Surface and side chains: a three-helix minibinder against a DUF433 domain-containing protein

The surface covered by this binder is mostly helical and heavily charged. Acidic side chains line one stretch, arginines crowd another, and small greasy patches lie between them. It belongs to a DUF433 domain-containing protein from Uabimicrobium amorphum. The binder is a 94-residue bundle of three helices. Structures and shifts in binding alike were computed, never measured.

Target sequence: MLATEYPHLTTKNGAIIIENTRFKVIDIVECYLAYGWSPDEIHRQYPFLTKSQICSAMAYYHDNEQKIHEQILADTEEIERRRKNSKQITRTELLARMKK

Starting binder: SKLTKKEILLQKIEKLLIKLQPRLARLVRVSKSKKAKETIKEAKEFKKKFDKRFEEFKENLKKVDEEEIEEDVKLLEDVVDYVESKFLKFKKAN

Predicted complex (target, then binder):
Amino acid sequence: MLATEYPHLTTKNGAIIIENTRFKVIDIVECYLAYGWSPDEIHRQYPFLTKSQICSAMAYYHDNEQKIHEQILADTEEIERRRKNSKQITRTELLARMKK
Amino acid sequence: SKLTKKEILLQKIEKLLIKLQPRLARLVRVSKSKKAKETIKEAKEFKKKFDKRFEEFKENLKKVDEEEIEEDVKLLEDVVDYVESKFLKFKKAN
């Protein structure tokens, strides 16, 4: 059995990441789902990632679509929990701080 | 291996910038309204500004004030929170 069925990928803190980067597979997948970016386009957006790394992440996604979609849903639920009782910064406040 | 405080803060900025792009992607997926498009455009401009500052910090880390990096971390956290809040608002409206 190959130790790295998906080259460039590893598990860290329960997430599947591109090894030696801070990119999760889910981060790449979300852009693919939103924009329809090809590996070429993802590479243009993130030149520090190789196409090999990107293609491995996409291969993992297509082999594990349901699992990854479940992780996206779980992450959405976590955002909902975290935001439920949090004060929301207003747009005006944010723009004022960004003018520095 | 030991990281300086500035290096730790820079890593935080990197994590936040990496997180921001898929959060924008979620917003794109949930709403096509004019208000959502304006939010996306505005947040993309914020991200561009921080992407540039991140590169400047990396190139000049010894000269950059630690407090300047700390402020950028907090501002980026607020931008991510803002985008998440808008995502939930637009998701709920759909």

In the starting model, the binder's first helix ran past the target's Arg22 and Phe23, then its acidic stretch (Asp27, Glu30, Asp75), and ended near Ala34 and Tyr35. The third helix faced Arg82, Arg83 and Arg97, along with Ile79 and Glu80. The second reached Arg91, Leu94 and Met98. Each step below altered the best design so far, called the parent.

1. Should the binder carry p.Glu14Lys, p.Arg26Leu and p.Glu42Arg, its affinity for the target would fall sharply, according to the prediction. The parent stayed the starting design. On the first helix, Glu14 had paired with the target's Arg22, and Arg26 had bridged Glu30 and Asp75 while hydrogen-bonding to Thr76. On the second, Glu42 had paired with Arg91. The variant's placement could not be modelled with confidence, so its new contacts are unknown. A likely reason is charge: two changes set positive side chains against arginines, and the third gave up a positive one beside acids.

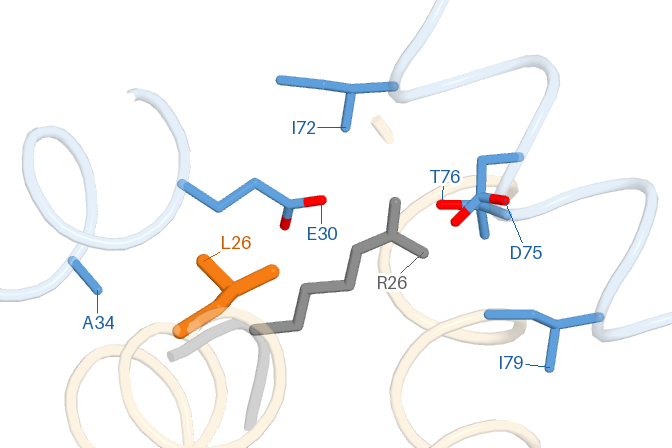
Close-up of p.Arg26Leu laid onto the parent's pose, with the old side chain gray, the new one orange, and the target's Glu30, Ala34, Ile72, Asp75, Thr76 and Ile79 blue. Only one of the repeated predictions is pictured each time, with dashes for its possible hydrogen bonds; the text follows the consensus of the predictions, so the two can differ.

2. The thing to know about p.Arg23Phe, p.Leu24Ser and p.Lys74Tyr is that together they were predicted to weaken the interaction with the target severely. The parent was kept. Arg23, on the first helix, had bridged the target's Asp75 and lain against Ile79, despite having Arg82 close by. Leu24 had only slight contact with Tyr35, as did Lys74, on the third helix, with Arg97. No trustworthy pose emerged. Losing the positive charge opposite Asp75 may have mattered most, though the three changes were never separated.

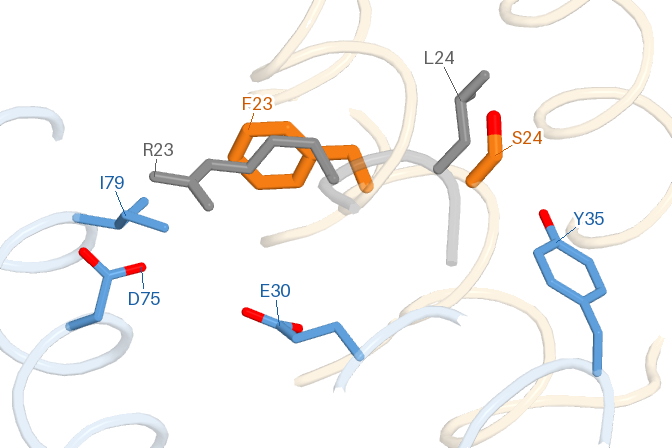
Close-up of p.Arg23Phe and p.Leu24Ser laid onto the parent's pose, with the target's Glu30, Tyr35, Asp75 and Ile79.

3. Carrying p.Glu14Met and p.Phe87Tyr, the binder was, in relation to the parent, predicted to be badly impaired in binding. The starting design remained the parent. Glu14 had paired with the target's Arg22, and Phe87, on the third helix, had rested against Thr76. The model again gave no dependable placement. Methionine is uncharged and cannot replace the salt bridge to Arg22, which probably contributed; what the tyrosine did cannot be told.

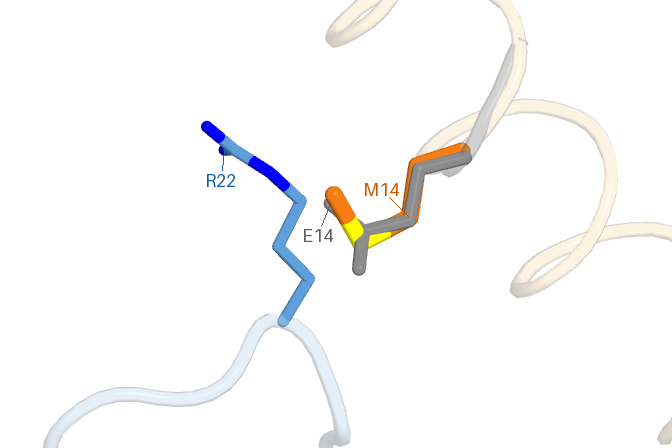
Close-up of p.Glu14Met laid onto the parent's pose, with the target's Arg22.

4. The p.Arg26Phe, p.Glu84Gln and p.Lys86Arg change was predicted to hurt binding, and the parent held. Phe26 lost the target's Glu30, Asp75 and Thr76 and lay against Tyr35 instead. Gln84, on the third helix, gave up the salt bridge to Arg82 and kept only faint contact with Thr76 and Ile79. Residue 86 had no steady contact before or after. The whole binder shifted: Lys19 gained salt bridges with Asp27 and Glu30, while Pro22 lost its packing on both. The likeliest cost was the loss of charged pairs at 26 and 84, which an aromatic ring and a neutral amide cannot restore.

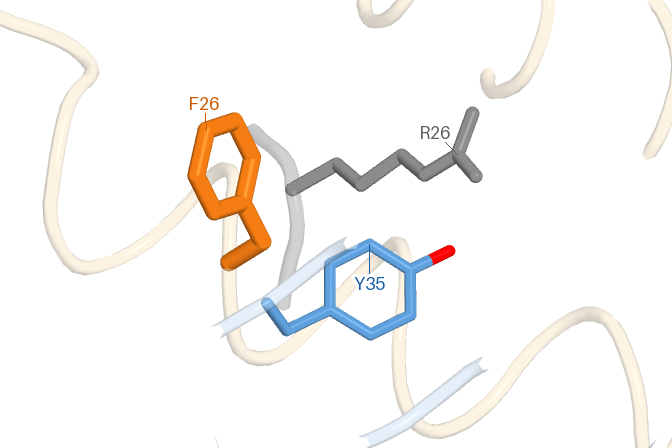
Close-up of p.Arg26Phe, with the old binder laid onto the new pose, and the target's Tyr35.

5. Should the binder carry p.Arg29Trp, its affinity for the target would fall, by the model's reckoning. The change was not carried forward. Arg29, late in the first helix, had packed against the target's Leu33 and Ala34. The tryptophan kept Leu33 but exchanged Ala34 for Ile72. Gln21 picked up Trp37, and Ile18 lost Arg22. These contacts moved about without an obvious net loss, so they do not really explain the result.

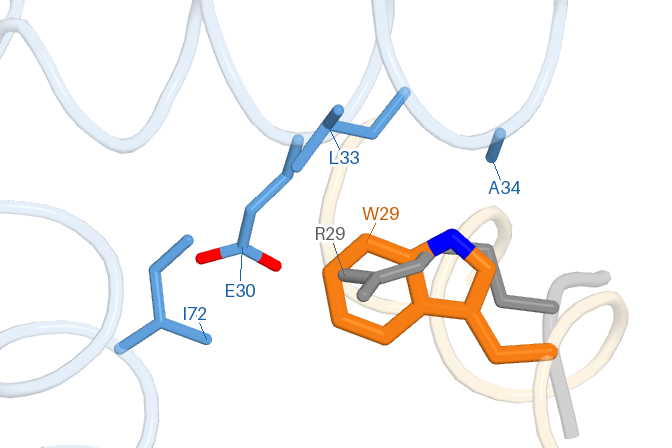
Close-up of p.Arg29Trp, with the target's Glu30, Leu33, Ala34 and Ile72.

6. The thing to know about p.Ser85Asp is that it was predicted to strengthen the interaction with the target greatly. This single change became the new parent. Ser85, on the third helix, had packed on the target's Gln88. Asp85 formed a salt bridge with Arg83, and its binder neighbor Asp81 gained one with Arg82. Small contacts from Gln21 to Cys31 and from Val79 to Leu94 were lost. A negative charge suits this arginine-rich stretch, which is the probable source of the gain.

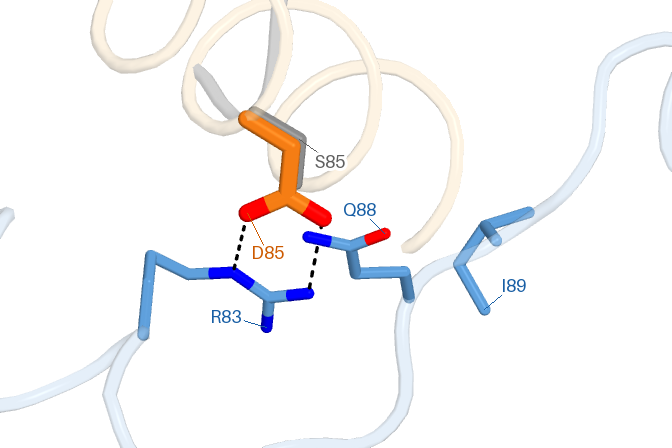
Close-up of p.Ser85Asp, with the target's Arg83, Gln88 and Ile89.

7. Carrying p.Glu42Phe, the binder was, in relation to the parent, predicted to be essentially unchanged in binding. The parent was retained. Glu42, on the second helix, had packed on and paired with the target's Arg91. Phe42 still covered Arg91 and added Leu94 and Leu95, but lost the salt bridge. Nearby, Phe46 let go of Leu95, and Phe50 and Leu75 let go of Met98. The new greasy contact probably just offset what was lost.

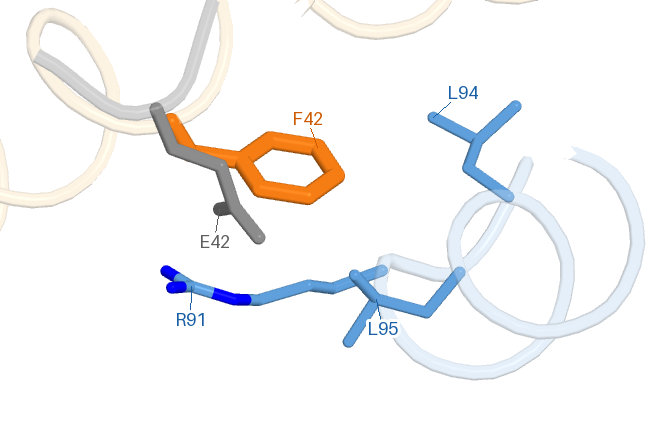
Close-up of p.Glu42Phe, with the target's Arg91, Leu94 and Leu95.

8. The p.Leu75Asp, p.Asp85Asn and p.Leu88Val change, all on the third helix, was predicted to hurt binding badly. The parent stood. Asp75 kept the target's Arg97 and gained a salt bridge with Lys100, but lost Met98. Asn85 held Arg83 by a hydrogen bond in place of the salt bridge. Val88, smaller than leucine, no longer reached Ile79. Asp81 also lost its pairing with Arg82. Weaker charge pairing at 85 and a thinner greasy contact at 88 may both have counted; the step cannot apportion the loss.

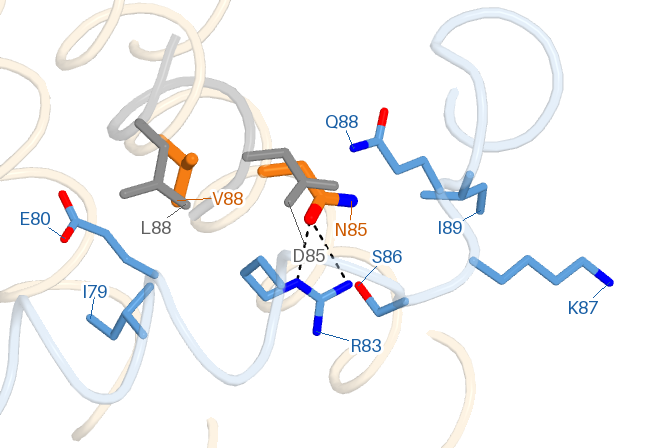
Close-up of p.Asp85Asn and p.Leu88Val, with the target's Ile79, Glu80, Arg83, Ser86, Lys87, Gln88 and Ile89.

9. Should the binder carry p.Ile18Asp, p.Leu75Trp and p.Phe87Asp, its affinity for the target would fall steeply, the prediction said. The parent did not change. Ile18, on the first helix, had packed on the target's Phe23; Leu75, on the third, on Arg97 and Met98; and Phe87 on Thr76. The variant could not be placed reliably. Putting a charge where Ile18 had met an aromatic ring is a plausible fault, but the other two changes may share it.

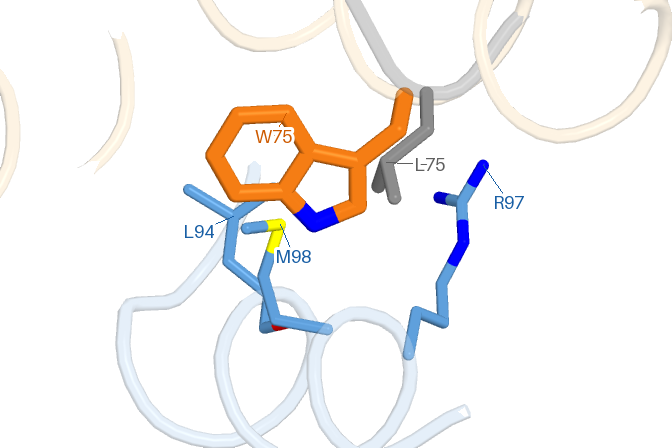
Close-up of p.Leu75Trp laid onto the parent's pose, with the target's Leu94, Arg97 and Met98.

10. The thing to know about p.Ala43Leu, p.Asp85Asn and p.Lys91Leu is that the set was predicted to weaken the interaction with the target greatly. It was set aside. Leu43, on the second helix, gained packing on the target's Met98, where alanine had touched nothing steadily. On the third helix, Asn85 kept Gln88 but lost the salt bridge to Arg83, and Leu91 lost the one to Glu80. Phe46 and Phe50 also gave up greasy contacts. The two vanished charge pairs probably outweighed the leucine's gain.

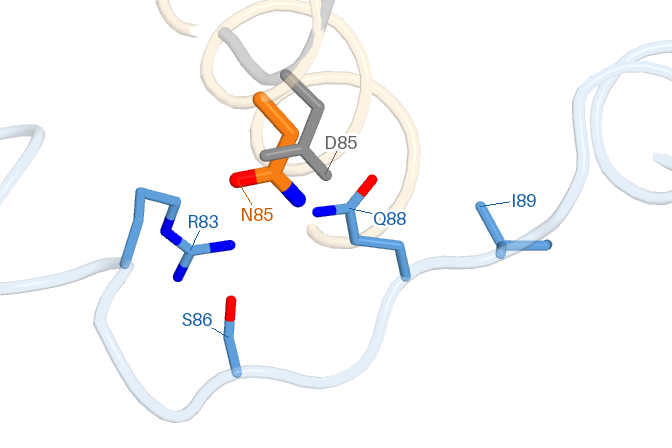
Close-up of p.Asp85Asn, with the target's Arg83, Ser86, Gln88 and Ile89.

11. Carrying p.Arg23His and p.Arg26Ile, the binder was, in relation to the parent, predicted to be severely impaired in binding. The parent remained. His23 retained only slight contact with the target's Ile79, and its salt bridge with Asp75 was gone. Ile26 still lay on Glu30 but lost its salt bridges with Glu30 and Asp75 and its hydrogen bond to Thr76. Gln21 gained Cys31 and a hydrogen bond to Tyr35, evidently too little to compensate. The shared fault was probably lost positive charge opposite acids.

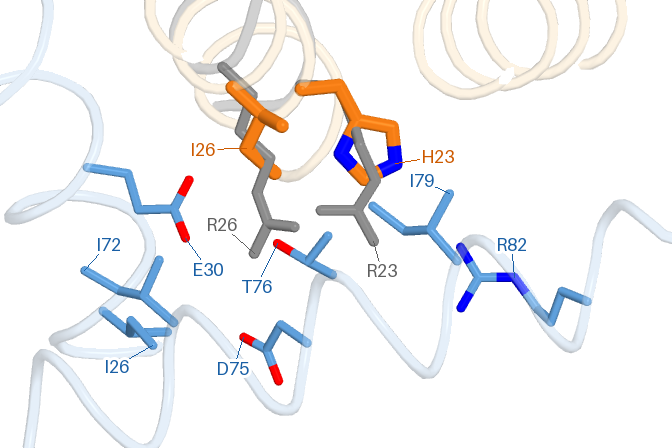
Close-up of p.Arg23His and p.Arg26Ile, with the target's Ile26, Glu30, Ile72, Asp75, Thr76, Ile79 and Arg82.

12. The p.Asp78Ala and p.Leu88Ala change was predicted to hurt binding heavily, so the parent carried on. Asp78, on the third helix, had packed on the target's Ile89 and paired with Arg97; Ala78 only grazed them. Leu88 had covered Ile79, Glu80 and Arg83; Ala88 had little more than a trace of Glu80. Val79, Glu84 and Lys91 each found some new packing. Alanine is small, and the lost bulk at both positions probably explains much of the drop.

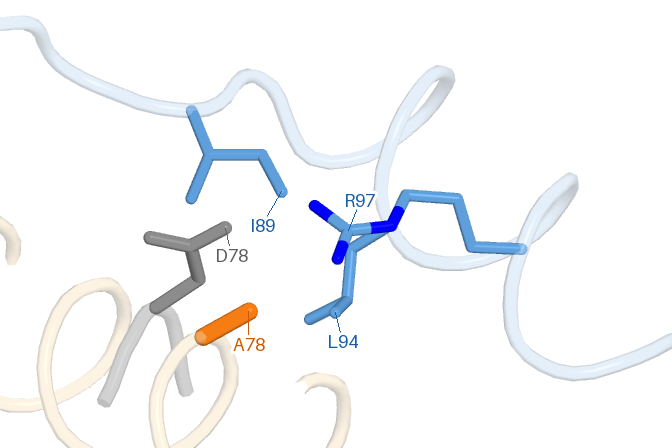
Close-up of p.Asp78Ala, with the target's Ile89, Leu94 and Arg97.

13. Should the binder carry p.Asp81Asn and p.Phe87Ile, its affinity for the target would rise, the prediction indicated. The pair was carried forward as the new parent. Both lie on the third helix. Asn81 still packed on the target's Arg83 but lost salt bridges with Arg82 and Arg83. Ile87 had fainter contact with Thr76 than phenylalanine. Ala25 gained Tyr35, while Lys91 lost its pairing with Glu80. On paper more was lost than won, so the contacts do not account for the gain.

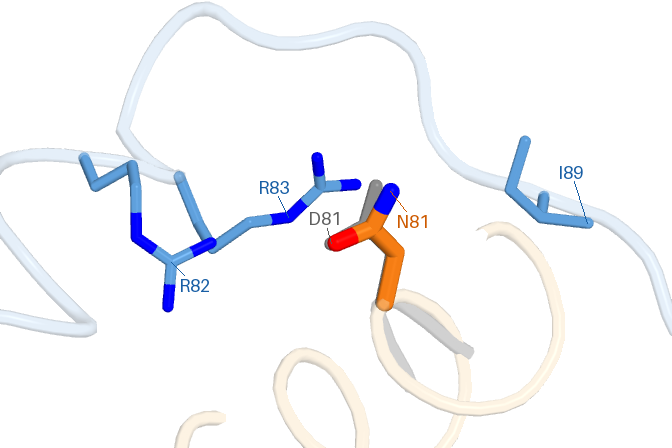
Close-up of p.Asp81Asn, with the target's Arg82, Arg83 and Ile89.

14. The thing to know about p.Val28Gly is that it was predicted to weaken the interaction with the target. The parent was kept. Val28, toward the end of the first helix, had packed on the target's Ala34 and Tyr35; Gly28 touched nothing steadily. Ala25 also lost Cys31, and Glu42 its packing on Arg91. Glycine has no side chain with which to fill the space, the simplest reading of the loss.

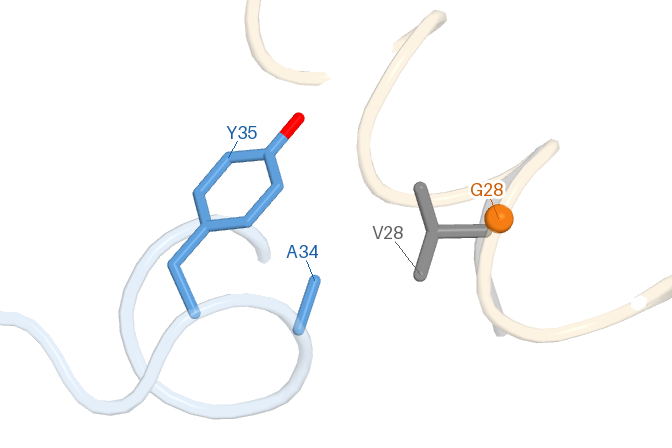
Close-up of p.Val28Gly, with the target's Ala34 and Tyr35.

15. Carrying p.Lys15Asp, p.Pro22Lys and p.Asp78Leu, the binder was, in relation to the parent, predicted to be improved in binding. All three changes entered the new parent. On the first helix, Asp15 turned an awkward like-charge approach to the target's Arg22 into a salt bridge. Lys22 packed on Ile26, Asp27 and Glu30 and paired with Asp27. On the third, Leu78 gave up the salt bridge to Arg97 but still packed on it and on Ile89. Better-matched charge at 15 and 22 is the likely benefit, though no single change can be credited.

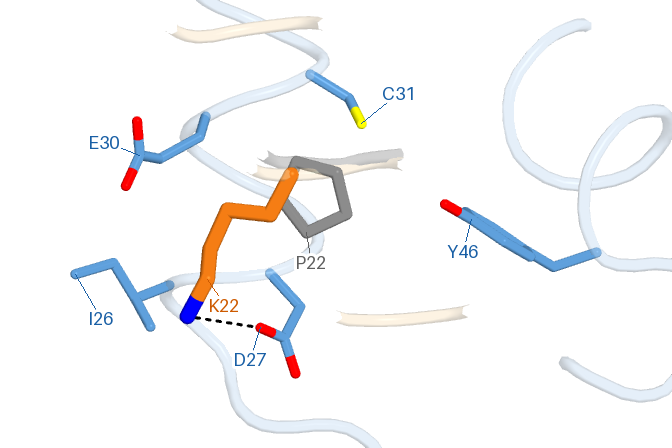
Close-up of p.Pro22Lys, with the target's Ile26, Asp27, Glu30, Cys31 and Tyr46.

16. The p.Asp15Lys, p.Lys22Pro and p.Asn81Asp change, which restored earlier residues at three positions, was predicted to hurt binding. The parent was unaltered. Lys15 again sat near the like-charged Arg22 of the target, and Pro22 kept Asp27 but lost the salt bridge, Ile26 and Glu30. Asp81 regained a salt bridge with Arg83. Gln11, Glu14 and Ile18 all lost packing on Arg22. The poorer charge match on the first helix probably outweighed the pairing regained at 81.

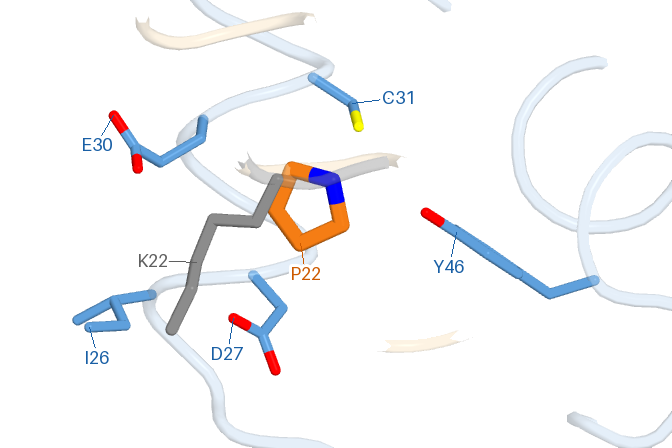
Close-up of p.Lys22Pro, with the target's Ile26, Asp27, Glu30, Cys31 and Tyr46.

17. Should the binder carry p.Asp15Asn, p.Lys44Arg and p.Asp85Glu, its affinity for the target would fall, as modelled. The parent survived. Asn15 held the target's Arg22 by a hydrogen bond rather than a salt bridge. Arg44, on the second helix, gained a hydrogen bond to Tyr35. Glu85 preserved the salt bridge with Arg83 and the hydrogen bond to the backbone of Ile89. The lost charge at 15 is the clearest candidate, but the longer side chain at 85 cannot be cleared.

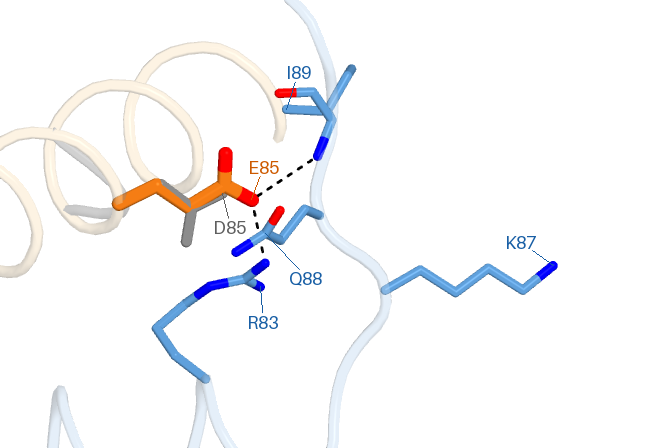
Close-up of p.Asp85Glu, with the target's Arg83, Lys87, Gln88 and Ile89.

18. The thing to know about p.Gln21Leu, p.Arg29Lys and p.Glu84Leu is that together they were predicted to weaken the interaction with the target drastically. The parent was not replaced. On the first helix, Gln21 had packed on the target's Tyr46 and Arg29 on Leu33 and Ala34. On the third, Glu84 had paired with Arg82 and packed on Ile79 and Arg83. No credible pose was found. Leucine cannot pair with Arg82, a probable part of the trouble.

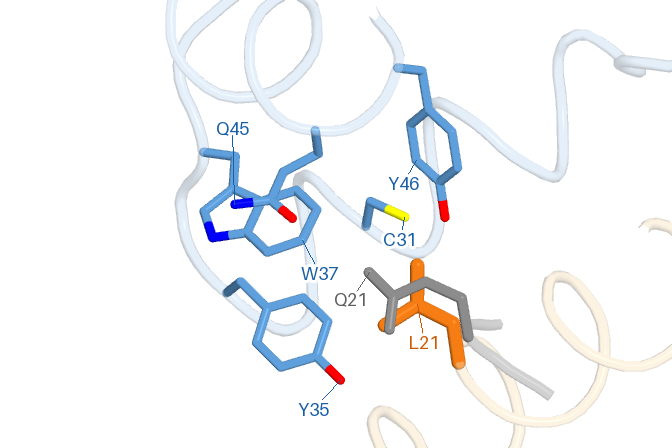
Close-up of p.Gln21Leu, with the target's Cys31, Tyr35, Trp37, Gln45 and Tyr46.

The best design overall was the parent set in step 15, predicted to bind far better than the starting binder. It carried p.Lys15Asp, p.Pro22Lys, p.Asp78Leu, p.Asn81 in place of Asp81, p.Ser85Asp and p.Phe87Ile.

Final binder: SKLTKKEILLQKIEDLLIKLQKRLARLVRVSKSKKAKETIKEAKEFKKKFDKRFEEFKENLKKVDEEEIEEDVKLLELVVNYVEDKILKFKKAN

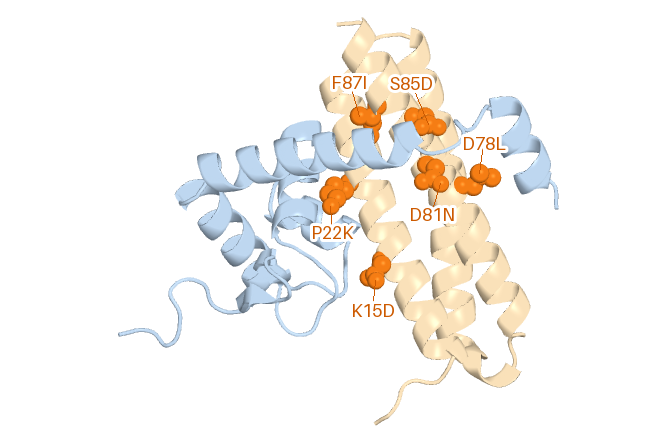
The whole final complex, with the target pale blue, the binder pale orange, and the side chains that differ from the start shown as orange spheres.

What this target wants, as far as the predictions show, is charge placed opposite its partner. Near the target's Asp27, Glu30 and Asp75, they favor positive side chains at binder positions 22, 23 and 26. Every uncharged replacement tried at 26 came out worse, though always in company. Near Arg22, they favor acids at 14 and 15. Near Arg82 and Arg83, they favor glutamate at 84 and, most clearly, aspartate at 85, which earned a large gain alone; asparagine and glutamate there appeared only in losing combinations.

Not every salt bridge paid. Asn81 and Leu78 each gave one up within improved designs, and Phe42 gave one up at no predicted cost. At 78, packing on Ile89 and Arg97 seems to matter more than charge.

Greasy contacts need enough bulk. Valine at 28 was favored over glycine, and leucine at 88 over valine or alanine, though the latter two were tested only alongside other changes. Leucine at 75 and isoleucine at 18 are also best left alone, with the same doubt. Arg29 is worth keeping, since tryptophan there was predicted to be worse by itself. The things to avoid are positive charge facing the arginines, neutral side chains facing the acids, and small residues where the helices must fill space.